Interviewer: What surface of the target does this binder cover?

Designer: It covers a patch of strands and loops on a bacterial lipoyl-binding domain-containing protein, where hydrophobic and charged side chains lie side by side. The binder is a 126-residue nanobody. All structures and effects here come from computation, not experiment.

Interviewer: The target sequence is: MGRVALEGAALSLRAPMPGLVLRVLVAEGEQVHPGRPLVVIEAMKMENELRAAGAGLVRRVLVAPGDAVEKGALLVELGPGAR

The starting nanobody, numbered sequentially and not by an antibody scheme, is: QVQLVESGGGLVQAGDSLRLSCAASGRNFSDYPMGWFRQALGKEREFVAVISGNGDVTYYTDSVKGRFTISRDNAKNTVYLQMNSLKPEDTAVYYCARIRGIRSPSGVSPSDVDYWGQGTQVTVSS

Modelled complex:
Amino acid sequence: MGRVALEGAALSLRAPMPGLVLRVLVAEGEQVHPGRPLVVIEAMKMENELRAAGAGLVRRVLVAPGDAVEKGALLVELGPGAR
Amino acid sequence: QVQLVESGGGLVQAGDSLRLSCAASGRNFSDYPMGWFRQALGKEREFVAVISGNGDVTYYTDSVKGRFTISRDNAKNTVYLQMNSLKPEDTAVYYCARIRGIRSPSGVSPSDVDYWGQGTQVTVSS
């Protein structure tokens, strides 16, 4: 089966809930594999490690430690970059 | 609980090279950006270099570009700073740091640091 490339928007990381950004573990230009932790947010006194759903190139990082984010906020924009 | 231990500092002459090492404890070392800062006597701690978790992305302060190279060996939980063509202006205590997040080309400030190492002295005589 040929790899069906998902569009960058489908691979991009959005906040699944409101929270405070604690750490941003990737940089623009970095290649990531599925499961790579990208951003850690604090919600309801729990750290939530938000991971890449697939392989990709980090196109933009839109948040920094200390930022408050709402559900659905774009945190990391991924694009096709695997190979 | 992360501990960072620097080594490799010393007294050298202008034009010499040194390689600093930083041994990191803790889990998931490869997930975290790492960096080097330095503090000259009477000055504030300043950013020198940063490297992304997988090593793909690096940034340097302007005064060290072309002379210093940051690298990492994720199998050994170690970060390096290769310092070539050293100048007296490079004299400082050098600190290894684990970084909360890399800001784009602006580099990293001390407020972006999770954990600091103890520091290693580099002294460059003319």

How do they meet?

Designer: Of the three binding loops, CDR1 rests on target Leu25 and Pro37, CDR2 covers the stretch from Ala27 to Gln31, and CDR3 reaches Arg23, Val24, Ala27 and Pro65. Each candidate edits the reference, meaning the best binder so far, and is compared with it.

Interviewer: Imagine a candidate that differs only by Ser30Asn. How would its affinity compare?

Designer: Predicted affinity is comparable, so the reference stays. Either side chain at this CDR1 position only grazes target Arg36.

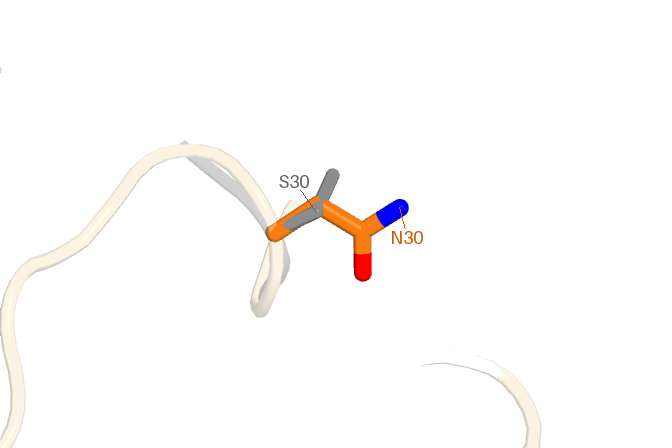
Ser30Asn, with no target residue near enough to draw; close-ups show the old side chain in gray, the new in orange and target residues in blue. Throughout, dashed lines are the polar contacts of just the one model drawn; the text goes by what most predictions agree on, which may be fewer bonds.

Interviewer: If we introduce Gly101Tyr, should we expect improvement?

Designer: Yes, improvement is expected, and this becomes the reference. The CDR3 glycine hardly reaches target Val24 and Pro65, whereas tyrosine lies against both and Ala64. Its ring probably buries more nonpolar surface.

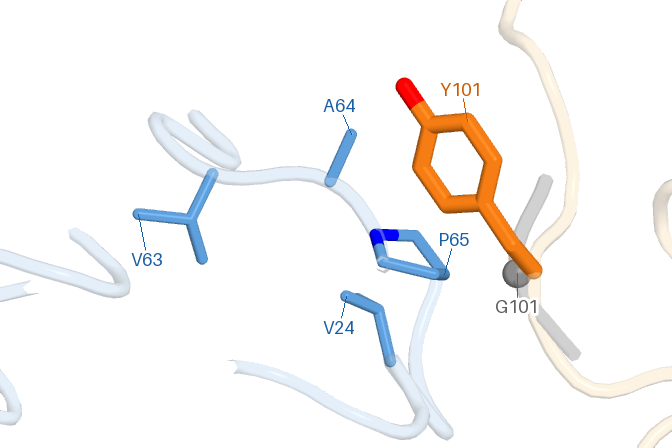
Gly101Tyr with target Val24, Val63, Ala64 and Pro65.

Interviewer: How would Pro33Met change engagement with the target?

Designer: It sharply weakens predicted engagement. The CDR1 proline sits against target Leu25, and the candidate has no reliable bound arrangement from which to read a cause.

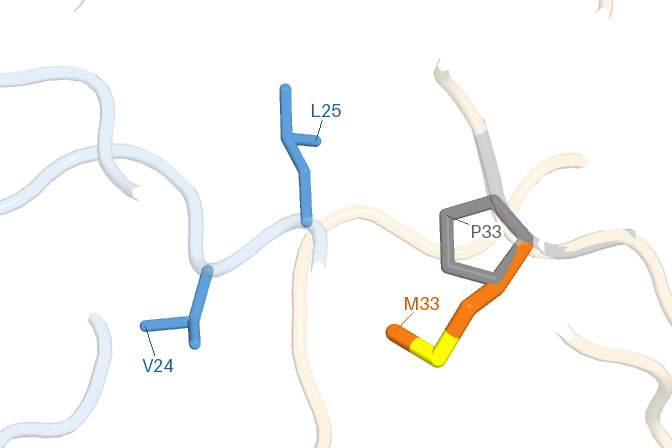
Pro33Met overlaid on the reference pose, with target Val24 and Leu25.

Interviewer: How would affinity compare with Asp114Glu?

Designer: It is predicted to be higher, and the edit is kept. Both acids form a salt bridge from CDR3 to target Arg23. Glutamate is one carbon longer, which may let the charges meet more comfortably.

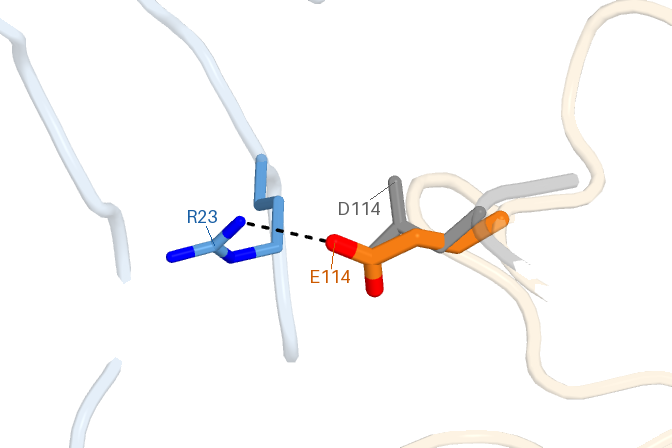
Asp114Glu with target Arg23.

Interviewer: Should we expect a gain from Tyr101Gly together with Ile102Tyr?

Designer: Yes, a gain is predicted, and both carry forward. Position 101 gives up its close packing, while Tyr102 rests on target Ala27 as isoleucine does. Binder Arg103 newly meets target Leu62 and Val63 and forms a salt bridge with Asp67. CDR3 seems to settle differently, though neither edit can take the credit alone.

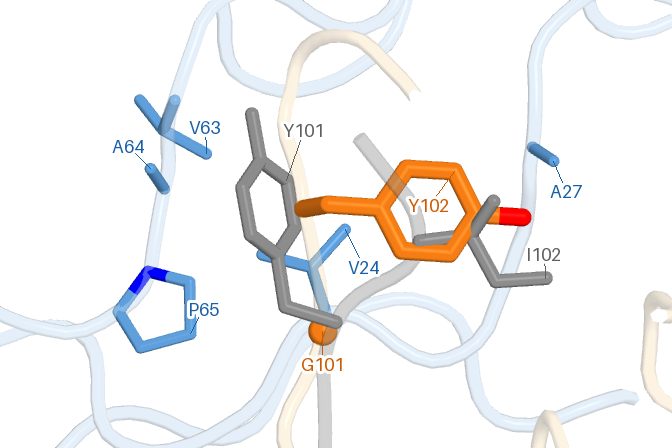
Tyr101Gly and Ile102Tyr with target Val24, Ala27, Ala64 and Pro65.

Interviewer: What would Gly53Tyr do to engagement?

Designer: Modelled engagement is far weaker. This CDR2 glycine skims target Glu30 and Arg36, and with tyrosine the binder cannot be placed confidently. There may be no room for a ring, or the loop may need glycine's backbone freedom.

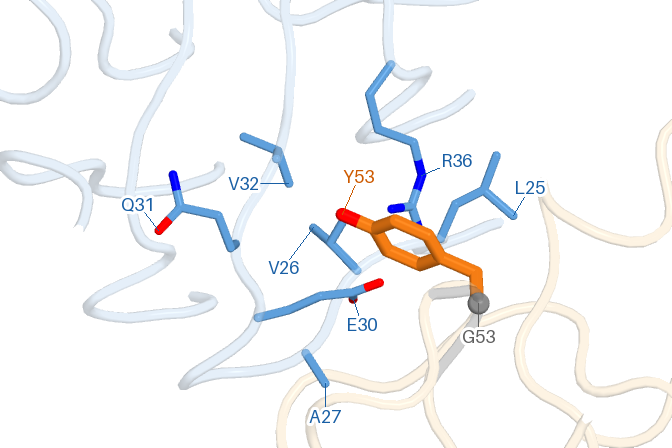
Gly53Tyr overlaid on the reference pose, with target Leu25, Glu30, Gln31 and Arg36.

Interviewer: Picture the reference with Asp56Thr. Where would its affinity stand?

Designer: Much lower, by prediction. Asp56 in CDR2 lies against target Glu30 and hydrogen-bonds to the backbone of Gln31. Branched threonine may fail to reproduce that bond, but its complex is too uncertain to tell.

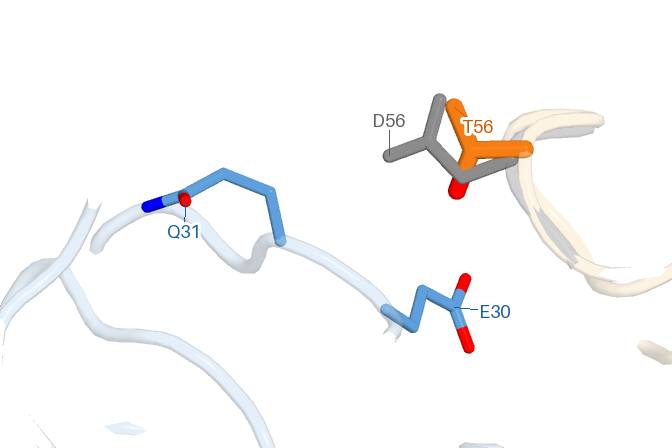
Asp56Thr overlaid on the reference pose, with target Glu30 and Gln31.

Interviewer: Would Tyr32Leu improve the binder?

Designer: No, expect a large decline. The CDR1 tyrosine presses on target Leu25, which leucine scarcely reaches, and binder Asp56 loses its hydrogen bond to target Gln31. The broad ring may help seat the neighbouring loop as well as its own.

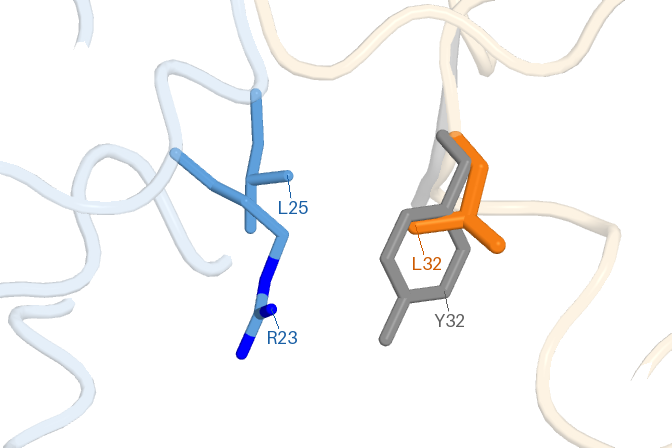
Tyr32Leu with target Arg23 and Leu25.

Interviewer: How would Gly53Pro with Asp56Ser affect engagement?

Designer: The pair greatly weakens it in the prediction, leaving no dependable placement. Proline restricts the backbone near target Glu30, and serine shortens the side chain that bonds to target Gln31. Either or both could be responsible.

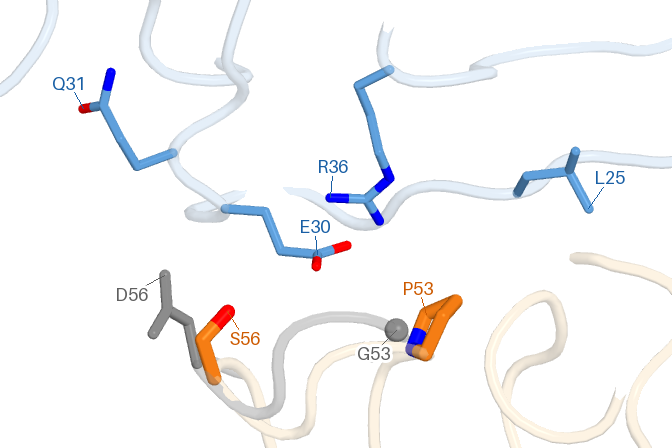
Gly53Pro and Asp56Ser with target Leu25, Glu30, Gln31 and Arg36.

Interviewer: Imagine Tyr32Leu combined with Gly101Thr. How would affinity compare?

Designer: Computed affinity is far lower. Thr101 adds packing against target Arg23 and Pro65 and a hydrogen bond to the Val24 backbone, and binder Tyr59 and Tyr102 gain contacts too. But binder positions 32 and 33 lose their hold on target Leu25, and binder Asn54 loses its backbone hydrogen bond to target Glu30. Tyr32Leu is already very costly alone, so we learn only that threonine does not rescue it.

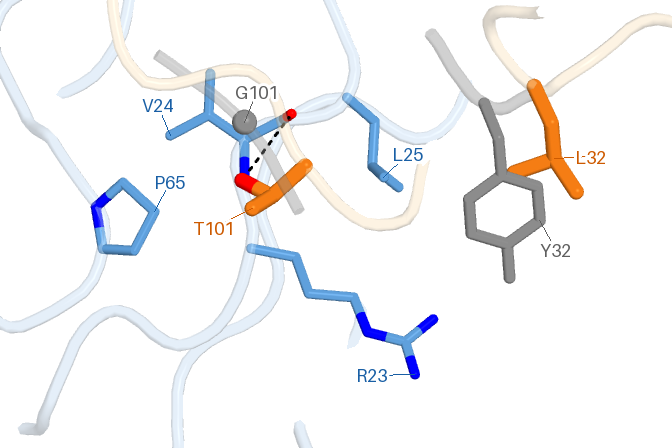
Tyr32Leu and Gly101Thr with target Arg23, Val24, Leu25 and Pro65.

Interviewer: If we introduce Ser52Arg, should the binder improve?

Designer: No, a steep decline is expected, with no trustworthy bound structure. The small CDR2 serine fits against target Glu30. Arginine offers that acid an opposite charge, but is probably too long for the space.

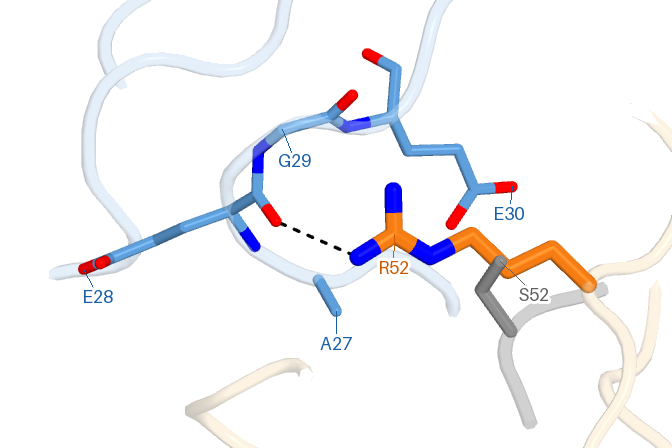
Ser52Arg with target Ala27, Glu28, Gly29 and Glu30.

Interviewer: How would Ser52Trp change engagement?

Designer: Predicted engagement falls heavily, and the close fit at target Glu30 gives way to an uncertain placement. Two chemically different large residues fare alike here, which suggests a size limit.

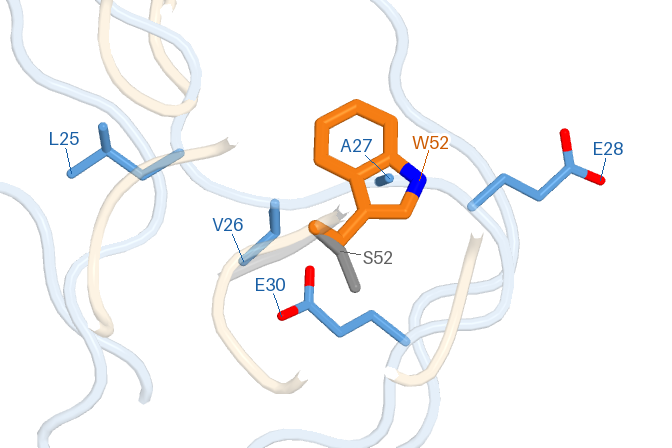
Ser52Trp overlaid on the reference pose, with target Leu25, Ala27 and Glu30.

Interviewer: Suppose the present reference takes Pro33Met. How would affinity compare?

Designer: Predicted affinity is higher, making this the new reference. Methionine trades proline's packing on target Leu25 for light contact along Val24, Leu25, Val26 and Ala27. Binder Asp56 loses its bond to target Gln31, while binder Tyr102 and Arg103 ease off target Ala27 and Leu62, respectively. Those contacts don't explain the gain. Since the earlier Pro33Met candidate, only positions 101, 102 and 114 have changed, so the effect apparently depends on CDR3.

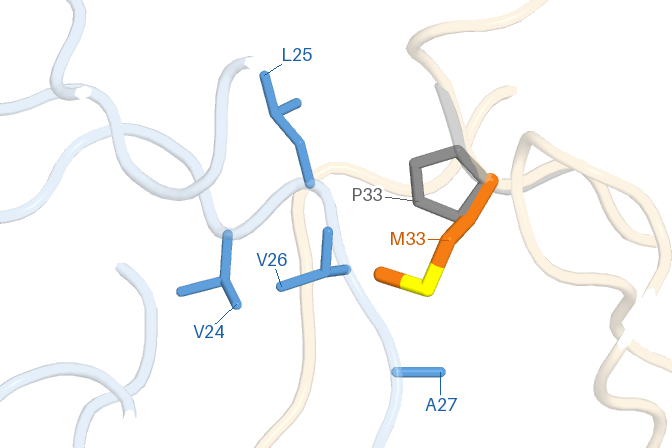
Pro33Met with target Val24, Leu25, Val26 and Ala27.

Interviewer: Should we expect Asp56Thr to improve this reference?

Designer: No, expect no meaningful change, and aspartate stays. It now only brushes target Gln31, and threonine only brushes Glu30. With the hydrogen bond already gone, there is presumably little left to lose.

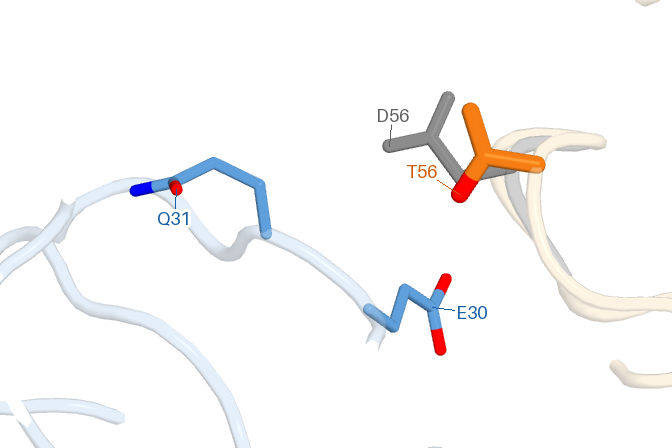
Asp56Thr with target Glu30 and Gln31.

Interviewer: What would Asp31Tyr plus Arg100Phe do to engagement?

Designer: They weaken modelled engagement severely. Position 31 in CDR1 still rests on target Pro37, and position 100 in CDR3 keeps its backbone bond to target Val24 and its contact with Pro65. The losses lie elsewhere: binder Ser52's packing and Asn54's backbone bond at target Glu30, and binder Arg103's packing on target Ala64. The binder may shift, but the two edits' effects can't be separated.

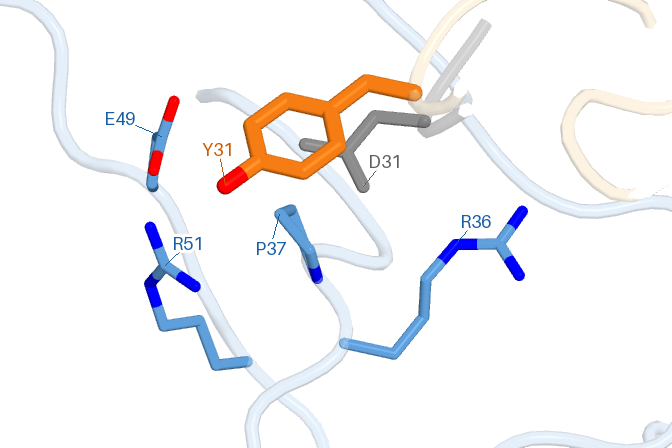
Asp31Tyr with target Arg36, Pro37, Glu49 and Arg51.

Interviewer: How would a candidate with Arg98Ser compare in affinity?

Designer: It is predicted to bind more weakly. Arg98 in CDR3 sits near target Arg23, so removing a like charge might look helpful, and serine makes no steady target contact. The contacts leave the decline unexplained, though arginine might support the loop's shape.

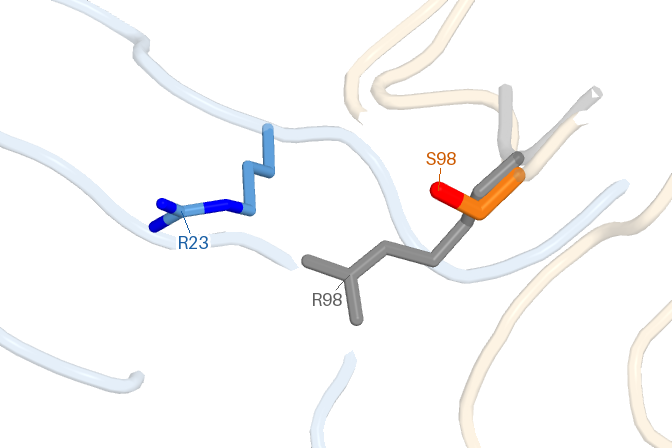
Arg98Ser with target Arg23.

Interviewer: Would Gly101Ser bring an improvement?

Designer: No, expect a large drop. Glycine lightly touches target Val24 and Pro65, and serine leaves the binding position unresolved. Size alone is an unlikely cause, since tyrosine helps here in the starting design. Perhaps the loop needs glycine's flexibility once Tyr102 is next door.

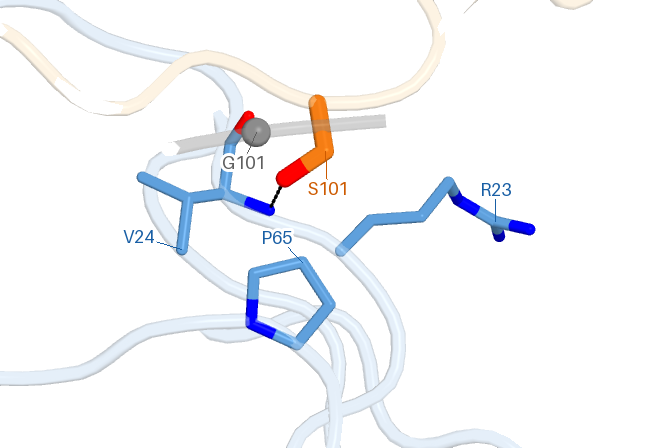
Gly101Ser with target Arg23, Val24 and Pro65.

Interviewer: How would Tyr32Phe alter engagement?

Designer: Predicted engagement is about unchanged, so tyrosine remains. Phenylalanine also lies against target Leu25, and binder Asp56 regains its bond to target Gln31 without clear benefit. Set beside the leucine result, this suggests that the ring matters more than the hydroxyl.

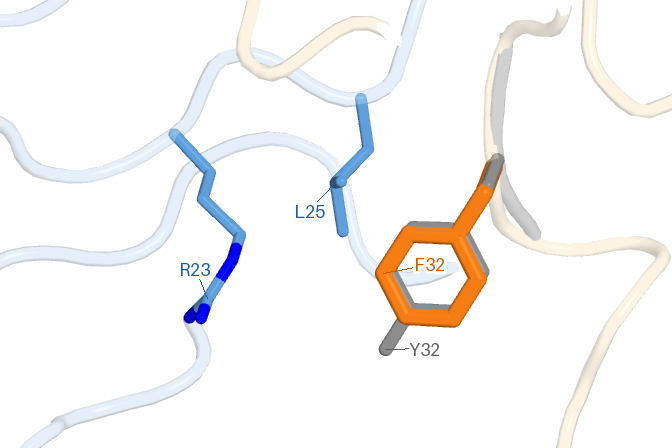
Tyr32Phe with target Arg23 and Leu25.

Interviewer: Imagine Tyr102Phe together with Arg103Ile. How would affinity compare?

Designer: Expected affinity is far lower, and no convincing complex emerges. In the reference CDR3, Tyr102 grazes target Ala27, Ala64 and Pro65, while Arg103 lies on target Ala64 and pairs with Asp67. Isoleucine cannot make that salt bridge, a plausible cause, but losing the tyrosine hydroxyl may matter too.

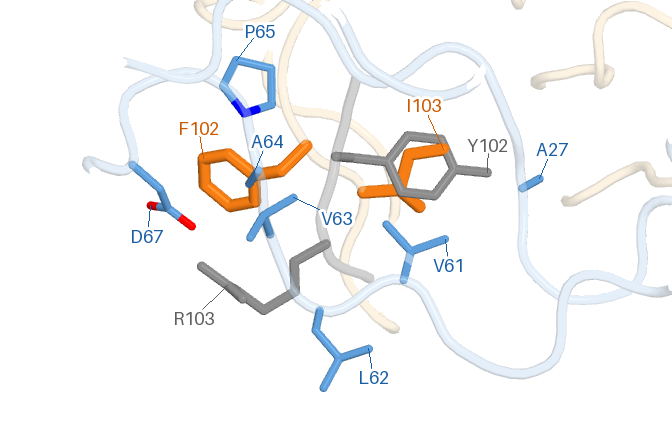
Tyr102Phe and Arg103Ile overlaid on the reference pose, with target Ala27, Ala64, Pro65 and Asp67.

Interviewer: Which design comes out best overall?

Designer: The one carrying Pro33Met, Ile102Tyr and Asp114Glu, with position 101 back at glycine. It is predicted to be far better than the start, and its interface is modelled with confidence.

Its sequence is: QVQLVESGGGLVQAGDSLRLSCAASGRNFSDYMMGWFRQALGKEREFVAVISGNGDVTYYTDSVKGRFTISRDNAKNTVYLQMNSLKPEDTAVYYCARIRGYRSPSGVSPSDVEYWGQGTQVTVSS

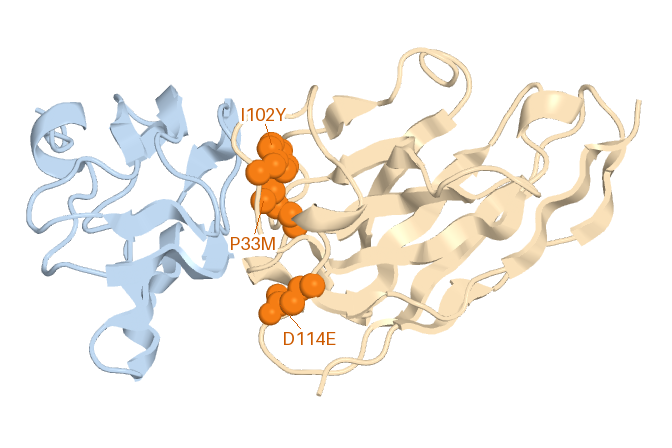
The whole final complex, with the target pale blue, the binder pale orange and side chains that differ from the start as orange spheres.

Interviewer: So what does this target want from a binder?

Designer: The predictions favor two charge pairs from CDR3: Glu114 with target Arg23, and Arg103 with target Asp67. Binder Arg100 adds a backbone hydrogen bond to target Val24. In CDR1, they favor an aromatic ring at 32 against target Leu25, alongside Asp31 on target Pro37. In CDR2, they favor small residues at 52 and 53, with binder Asn54 hydrogen-bonding to target Glu30 and Gln31, and binder Val57 packing nearby. Glycine at 101 with tyrosine at 102 is a preferred pairing, and methionine at 33 is favored only with the edited CDR3.

They argue against bulk at 52 or 53, leucine at 32, serine at 101 beside Tyr102, and aromatic residues at 31 and 100 together. They also favor keeping binder Arg98 despite the nearby positive charge, and keeping Asp56 wherever it hydrogen-bonds to the target.